Mutating a minibinder against a nicotinate-nucleotide adenylyltransferase

The target is a probable nicotinate-nucleotide adenylyltransferase from Desulfobulbales.

Target sequence: MQNIGLLGGTFDPVHNGHLQLGEKVLEKFNLDKIVFIPAAHPPHKNGTVIVDVEHRLEMLRLAIGDMHRLELSRIEVSRDTASYTFDTIQQLSRDSGYRAHYHFIIGYDALSEIETWYRWKDLLSTTNFIVAVRSGFSLKQILQLLERNGFSPDKGNEERWIGEQNCNEVLFLAGEIVDISSTDIRFRIASDKTWSDLVPSAVADYINLHRLYRS

Starting binder sequence: MLTDEQRAELIRLARDRVASLREERGPDKPYVVRVRELLAEAENAGDEDAFQLALLKLSDLFAEQRGPYGSRYSEPAERFIRAVERNIRGL

The predicted pose of the binder on its target:
């Protein structure tokens, strides 16, 4: 039985913050690997041409490099339709023959909005979560959400909440997370400001070679 | 770069969406706190780059609430996103 962290995103581009989060999750929770899941269709692009998915995939591959415990999945890219997190995790579970425990990595602010997601009750009741928290933020709303959905704190471990019948868990990742955003990087490239130290060097070389994100 | 009129319109539209979020979800939800922080960054920006970056981040956060995640359509969010596309992302 493998314990796998799932890190979804547009990765437009992938950056050092994504890699640091993956490494912190691996270390903290002794996971076997992190699987990066790039989205096929970023939800926020209205008429603006974004970088083609094949560029985003290649940059992610370059960022992962030869690191054994980091993998890339094309599962969402390969779909003809919108990708919902619930469907993606269900497909991954079927494809692994139910021999993996998936931990969906999510920011505390995104988790606070999970009730707006497709089939969120099923997702919350069947999936493990790793919640990245920002220092100084109150978790009150998130803990109330978990309580009303049948989770209770694990005695002896305040960073762990247990779902009904002990079928799934929510783990909180405490500590500093580097605050790097793809939006900031894209803005810096378009504005001819310094950016290359915010991504792996192979990714920076790729962006320059293909002149990505330049207006 | 942006005119005073364009800046005022962008801020007005952002304020409209933040106000609707506060009514819908309450002022203390982490997502609402995050969007209020970005709006404040734009309102207090000391230069054009800081202003535009804050609004771009805000637009991305609003856009994350639509589409494949099953989020409900929000006309205030869409009005703001379109205004950012026209005035900032149309580089």
């Amino acid at each position: 039985m493998q314990n796998i962290g799932l890190l979804g995103g547009t990765f437009d581009p992938v950056h050092n913050g994504h890699l640091q989060l993956g490494e912190k999750v691996l270390e903290k929770f002794n996971l076997d690997k992190i699987v990066f899941i790039p989205a096929a269709h970023p939800p926020h692009k209205n008429g603006t041409v974004i970088v083609d998915v094949e560029h985003r995939l290649e940059m992610l591959r370059l960022a992962i490099g030869d690191m054994h415990r980091l993998e890339l999945s094309r599962i969402e890219v390969s779909r003809d339709t919108a990708s919902y997190t619930f469907d993606t995790i269900q497909q991954l579970s079927r494809d692994s023959g139910y021999r993996a425990h998936y931990h969906f990595i999510i920011g505390y602010d995104a988790l606070s909005e999970i009730e707006t997601w497709y089939r969120w009750k099923d997702l919350l009741s069947t999936t493990n979560f790793i919640v990245a928290v920002r220092s100084g933020f109150s978790l009150k709303q998130i803990l109330q959400l978990l309580e009303r959905n049948g989770f209770s704190p694990d005695k002896g471990n305040e960073e762990r909440w247990i779902g009904e019948q002990n079928c799934n868990e929510v783990l909180f990742l405490a500590g500093e997370i580097v605050d790097i955003s793809s939006t900031d990087i894209r803005f810096r490239i378009a504005s001819d400001k310094t950016w290359s130290d915010l991504v792996p060097s192979a990714v920076a070389d790729y962006i320059n070679l293909h002149r990505l994100y330049r207006s | 770069m942006l005119t005073d009129e364009q800046r005022a319109e962008l801020i007005r539209l952002a304020r409209d969406r933040v106000a609707s979020l506060r009514e819908e979800r309450g002022p203390d939800k982490p997502y609402v706190v995050r969007v209020r922080e970005l709006l404040a960054e734009a309102e207090n920006a000391g230069d054009e780059d800081a202003f535009q970056l804050a609004l771009l981040k805000l637009s991305d956060l609003f856009a994350e609430q639509r589409g494949p995640y099953g989020s409900r359509y929000s006309e205030p969010a869409e009005r703001f996103i379109r205004a950012v596309e026209r005035n900032i992302r149309g580089l």

Every structure and outcome here is a computed prediction, and none comes from a binding experiment.

The starting binder is the initial reference, and the first design makes G67→Y in its third helix, where the glycine only grazes target Y84. The two score about the same, so the reference stands. The tyrosine lies against target P43, but binder P68 gives up that same proline, so one contact may simply replace another.

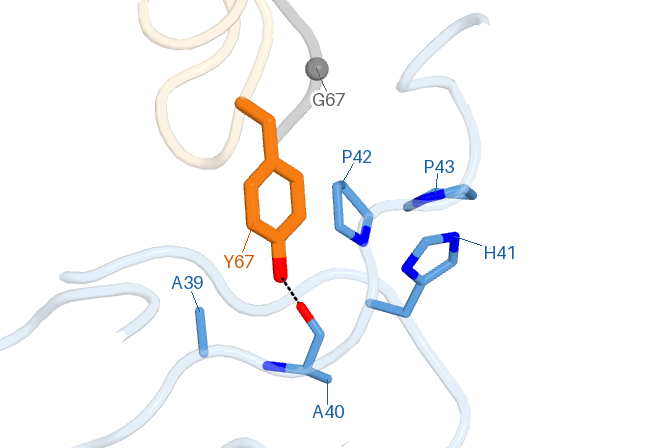
G67→Y near target P42 and P43, with the old side chain in gray, the new one in orange and target residues in blue. Each close-up shows one of several predicted models, with close polar atoms joined by dashes; the text counts only contacts that most of the models share.

Y31→I changes a second-helix residue that rests against target E113. This design scores below the reference. It cannot be placed on the target reliably, so I can only suggest that a short, branched side chain fails to replace the broad face of the ring.

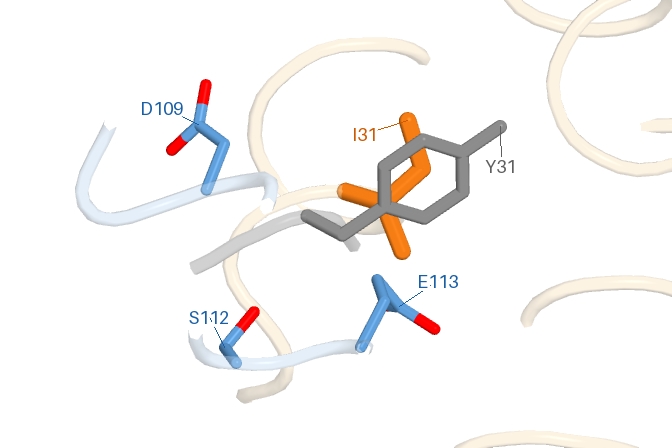
Y31→I with target D109, S112 and E113.

In the loop before that helix, K29→H replaces a lysine that hydrogen-bonds to the backbone of target S112 and forms a salt bridge with E113. Predicted binding is stronger, and this becomes the reference. Histidine keeps the backbone bond, hydrogen-bonds to E113 and packs against both residues, although binder P30 loses target D109. A compact polar ring probably offers enough packing to outweigh the lost charge pair.

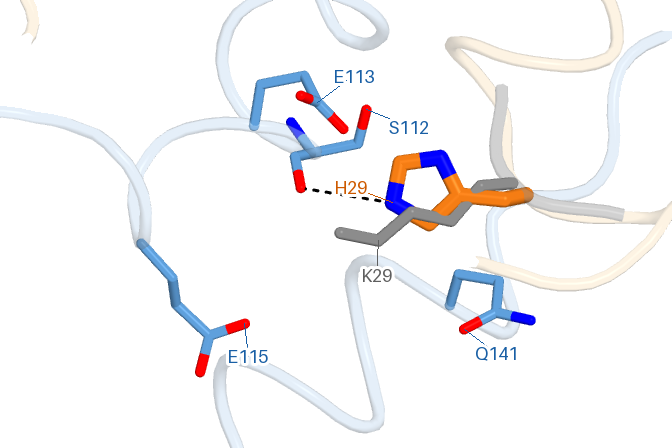
K29→H with target S112, E113, E115 and Q141.

R66→M alters a third-helix arginine that just brushes target H44. The design is superior by the score, and the mutation is carried forward. Methionine settles against H44, while binder Y69 loses a backbone bond with target Y118. A flexible, uncharged side chain plausibly suits the histidine ring better than a positive one.

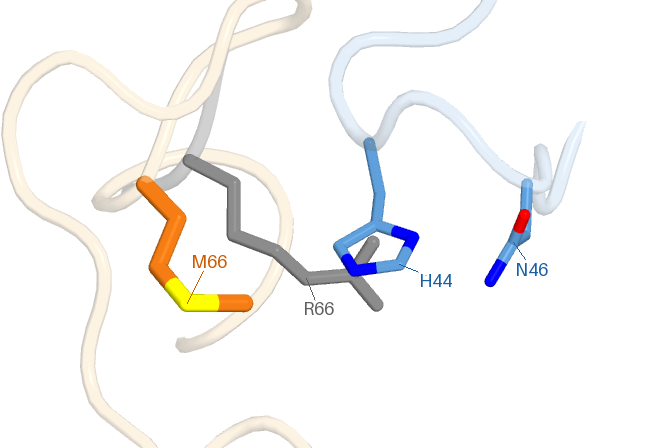
R66→M with target H44 and N46.

R25→M, in the first helix, removes an arginine that lies against target E113 and forms a salt bridge with it. The design scores far below the reference and has no dependable pose. Methionine has much of arginine's reach but no charge, which points to the salt bridge as the likely loss.

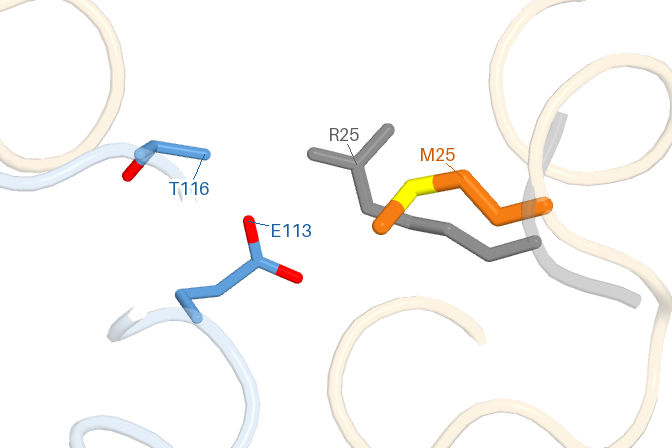
R25→M with target E113 and T116.

Q65→M changes a third-helix glutamine that hydrogen-bonds to the same target E113. The score hardly moves, and the mutation is dropped. Methionine makes only glancing contact with E113, but binder H29 bonds to it and Y31 picks up target D109 and A110, while both lose bonds to S112. These exchanges may roughly cancel.

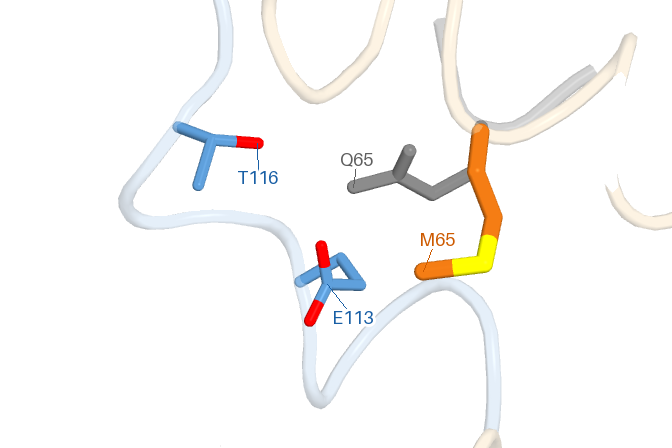
Q65→M with target E113 and T116.

Next comes G67→Y on the reference carrying H29 and M66, where the glycine lightly touches target P43. It scores above the reference and takes its place. Tyrosine again packs on P43, a favorable pairing of aromatic and proline rings, and this time no loss is seen at P68. Binder Y69 gains target F104 and recovers its backbone bond with Y118, and R34 reaches D109, though Q65 lets go of E113. The earlier mutations have apparently changed what this tyrosine is worth.

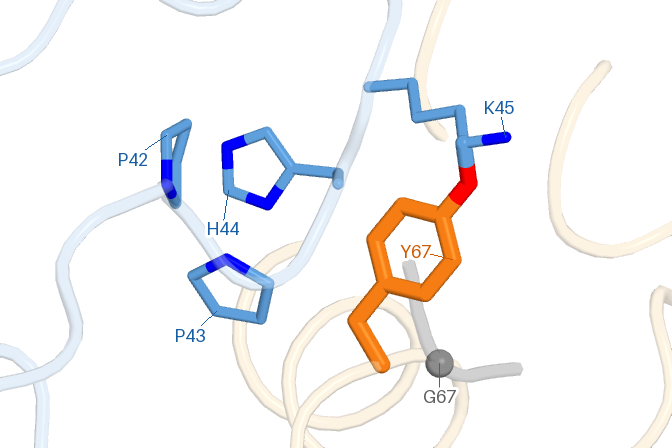
G67→Y with target P42, P43, H44 and K45.

G70→M puts a side chain in the loop after the third helix, where glycine skims target Y84, T116, W117 and Y118. The result is inferior by the score. Methionine packs on T116, but binder S71 loses its hydrogen bond to that threonine, suggesting that the added bulk disturbs the loop.

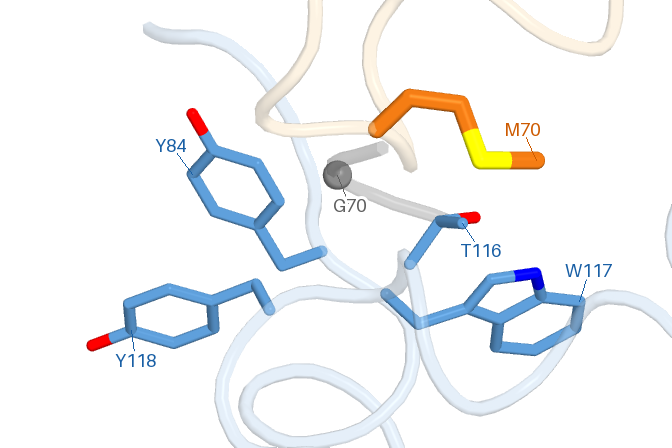
G70→M with target Y84, T116, W117 and Y118.

G70→V places a shorter, branched side chain among those same target residues. Predicted binding is weaker than for the reference. Valine also meets T116 at the cost of the S71 bond, and binder Y69 and Y31 lose their contacts with target F104 and S112, respectively. Even a modest side chain seems hard to accommodate.

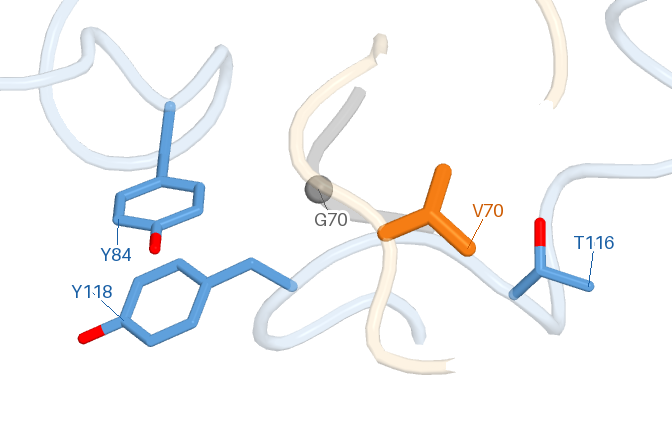
G70→V with target Y84, T116 and Y118.

L53→M changes a third-helix leucine nestled against target T183, D184 and F187. This falls far below the reference in score. Methionine keeps D184 and F187 but misses T183, and binder Y31 and Y69 lose backbone bonds farther away. Leucine's branched shape may be what seats the helix, although the local change looks small for so large a drop.

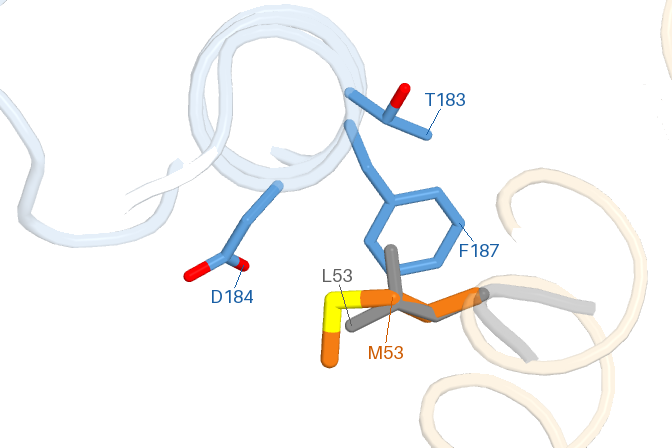
L53→M with target T183, D184 and F187.

G70→F brings an aromatic ring to the loop glycine that skims target Y84 and T116 through Y118. The design scores below the reference. The ring finds Y84, and a few contacts form elsewhere, but binder Y69 loses both F104 and its backbone bond with Y118. With methionine, valine and phenylalanine all inferior, the loop probably needs glycine's small size or backbone freedom.

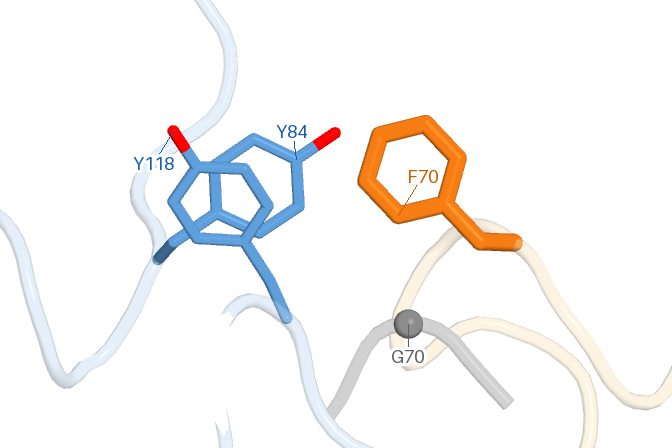
G70→F with target Y84 and Y118, the old binder laid onto the new pose.

In the fourth helix, E78→V replaces a glutamate that scarcely reaches target N46. Predicted binding is essentially unchanged, and the reference stays. Valine makes no lasting contact, as fits a position at the margin of the interface.

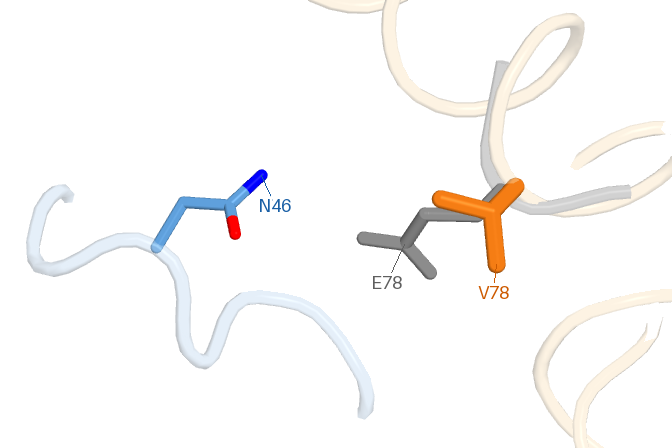
E78→V with target N46.

D60→S shortens a third-helix aspartate that hydrogen-bonds to target T183 and forms a salt bridge with R186. Predicted binding is much weaker, and the binder's placement becomes uncertain. Serine can still form hydrogen bonds, but it lacks the charge and reach that presumably let aspartate engage both partners.

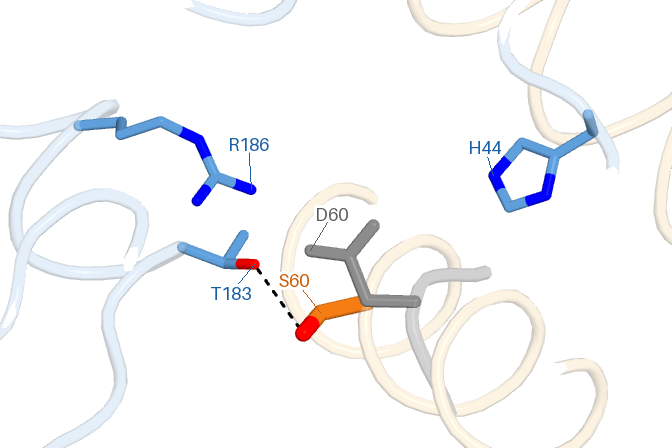
D60→S with target H44, T183 and R186.

P68→R, late in the third helix, replaces a proline that packs on target P43 and shares a backbone hydrogen bond with T85. The design is superior by the score and becomes the reference. Arginine retains the T85 bond and extends to target G8, hydrogen-bonding to the backbone of I37 and forming a salt bridge with E76. Binder L56, Q65 and Y69 also gain contacts, while S71 loses its bond to T116. The long, positive side chain likely helps by reaching polar partners that proline cannot.

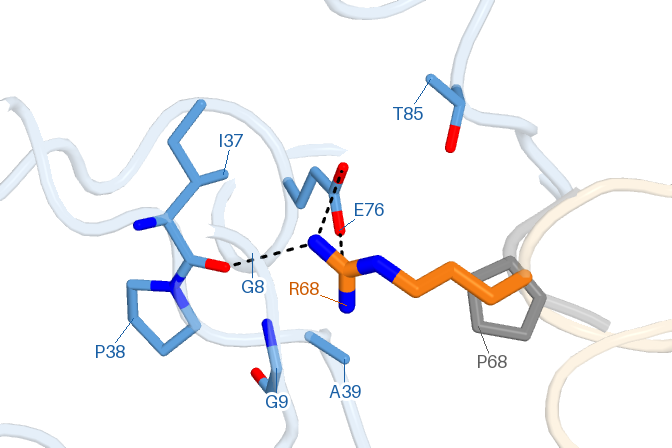
P68→R with target G8, I37, E76 and T85.

E37→G removes a second-helix glutamate that forms a salt bridge with target R134. The score is about level with the reference, which is kept. Glycine makes no persistent contact and a few packing contacts lapse elsewhere, so this salt bridge appears to contribute little.

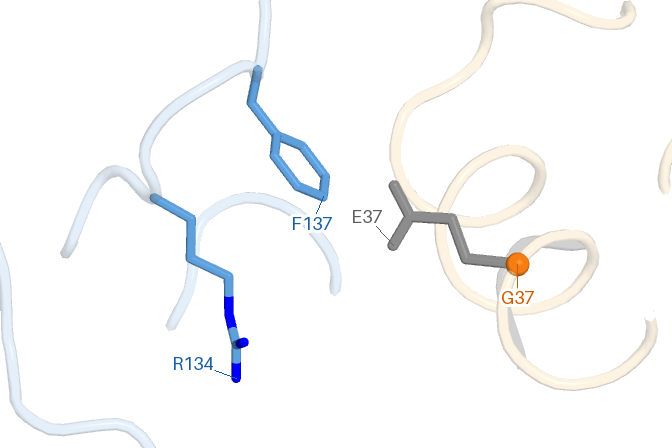
E37→G with target R134 and F137.

P30→I changes the proline at the start of the second helix, which sits against target Y108, S112 and Q141. There is no clear change in score, and proline stays. Isoleucine adds packing on D109 and I142 and a backbone bond to Q141, but binder H29 and Y31 lose their bonds to S112, and H29 its packing on E113. The gains seem to come at the neighbors' expense.

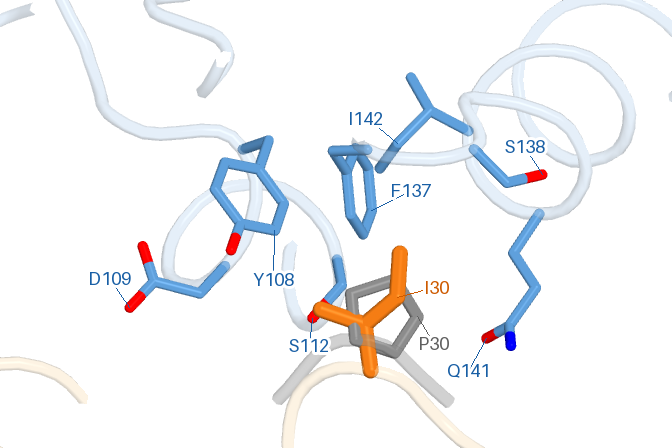
P30→I with target Y108, D109, S112, Q141 and I142.

The best design overall combines K29→H, R66→M, G67→Y and P68→R. It scores far above the starting binder, and its interface is predicted with confidence, although the packing of M66 on target H44 is no longer evident.

Final binder sequence: MLTDEQRAELIRLARDRVASLREERGPDHPYVVRVRELLAEAENAGDEDAFQLALLKLSDLFAEQMYRYGSRYSEPAERFIRAVERNIRGL

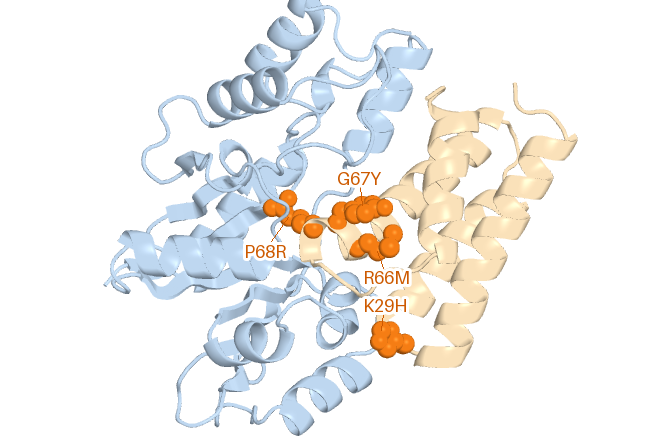
The final complex, with the target in pale blue, the binder in pale orange and the side chains that differ from the start as orange spheres.

The predictions favor a binder that holds several patches of this target together. Around target S112 and E113, they favor a positive arginine at binder position 25, a polar histidine ring at 29 and an aromatic tyrosine at 31. Against the target helix bearing T183, R186 and F187, they favor a branched leucine at 53 and a negative aspartate at 60. At the end of the binder's third helix, the preferred residues are an uncharged methionine at 66, a tyrosine at 67 against target P43 (helpful only once H29 and M66 were present), and an arginine at 68 reaching target E76. Binder Y69, never varied, packs among target T85, F104, I106 and W117, and the adjoining glycine at 70 makes a backbone bond with target Y118.

Binder positions 30, 37, 65 and 78 tolerate the substitutions tried, without benefit. The predictions argue against removing the charge at 25 or 60, trading the ring at 31 for isoleucine or the leucine at 53 for methionine, and adding bulk at 70, where each new contact comes with losses nearby.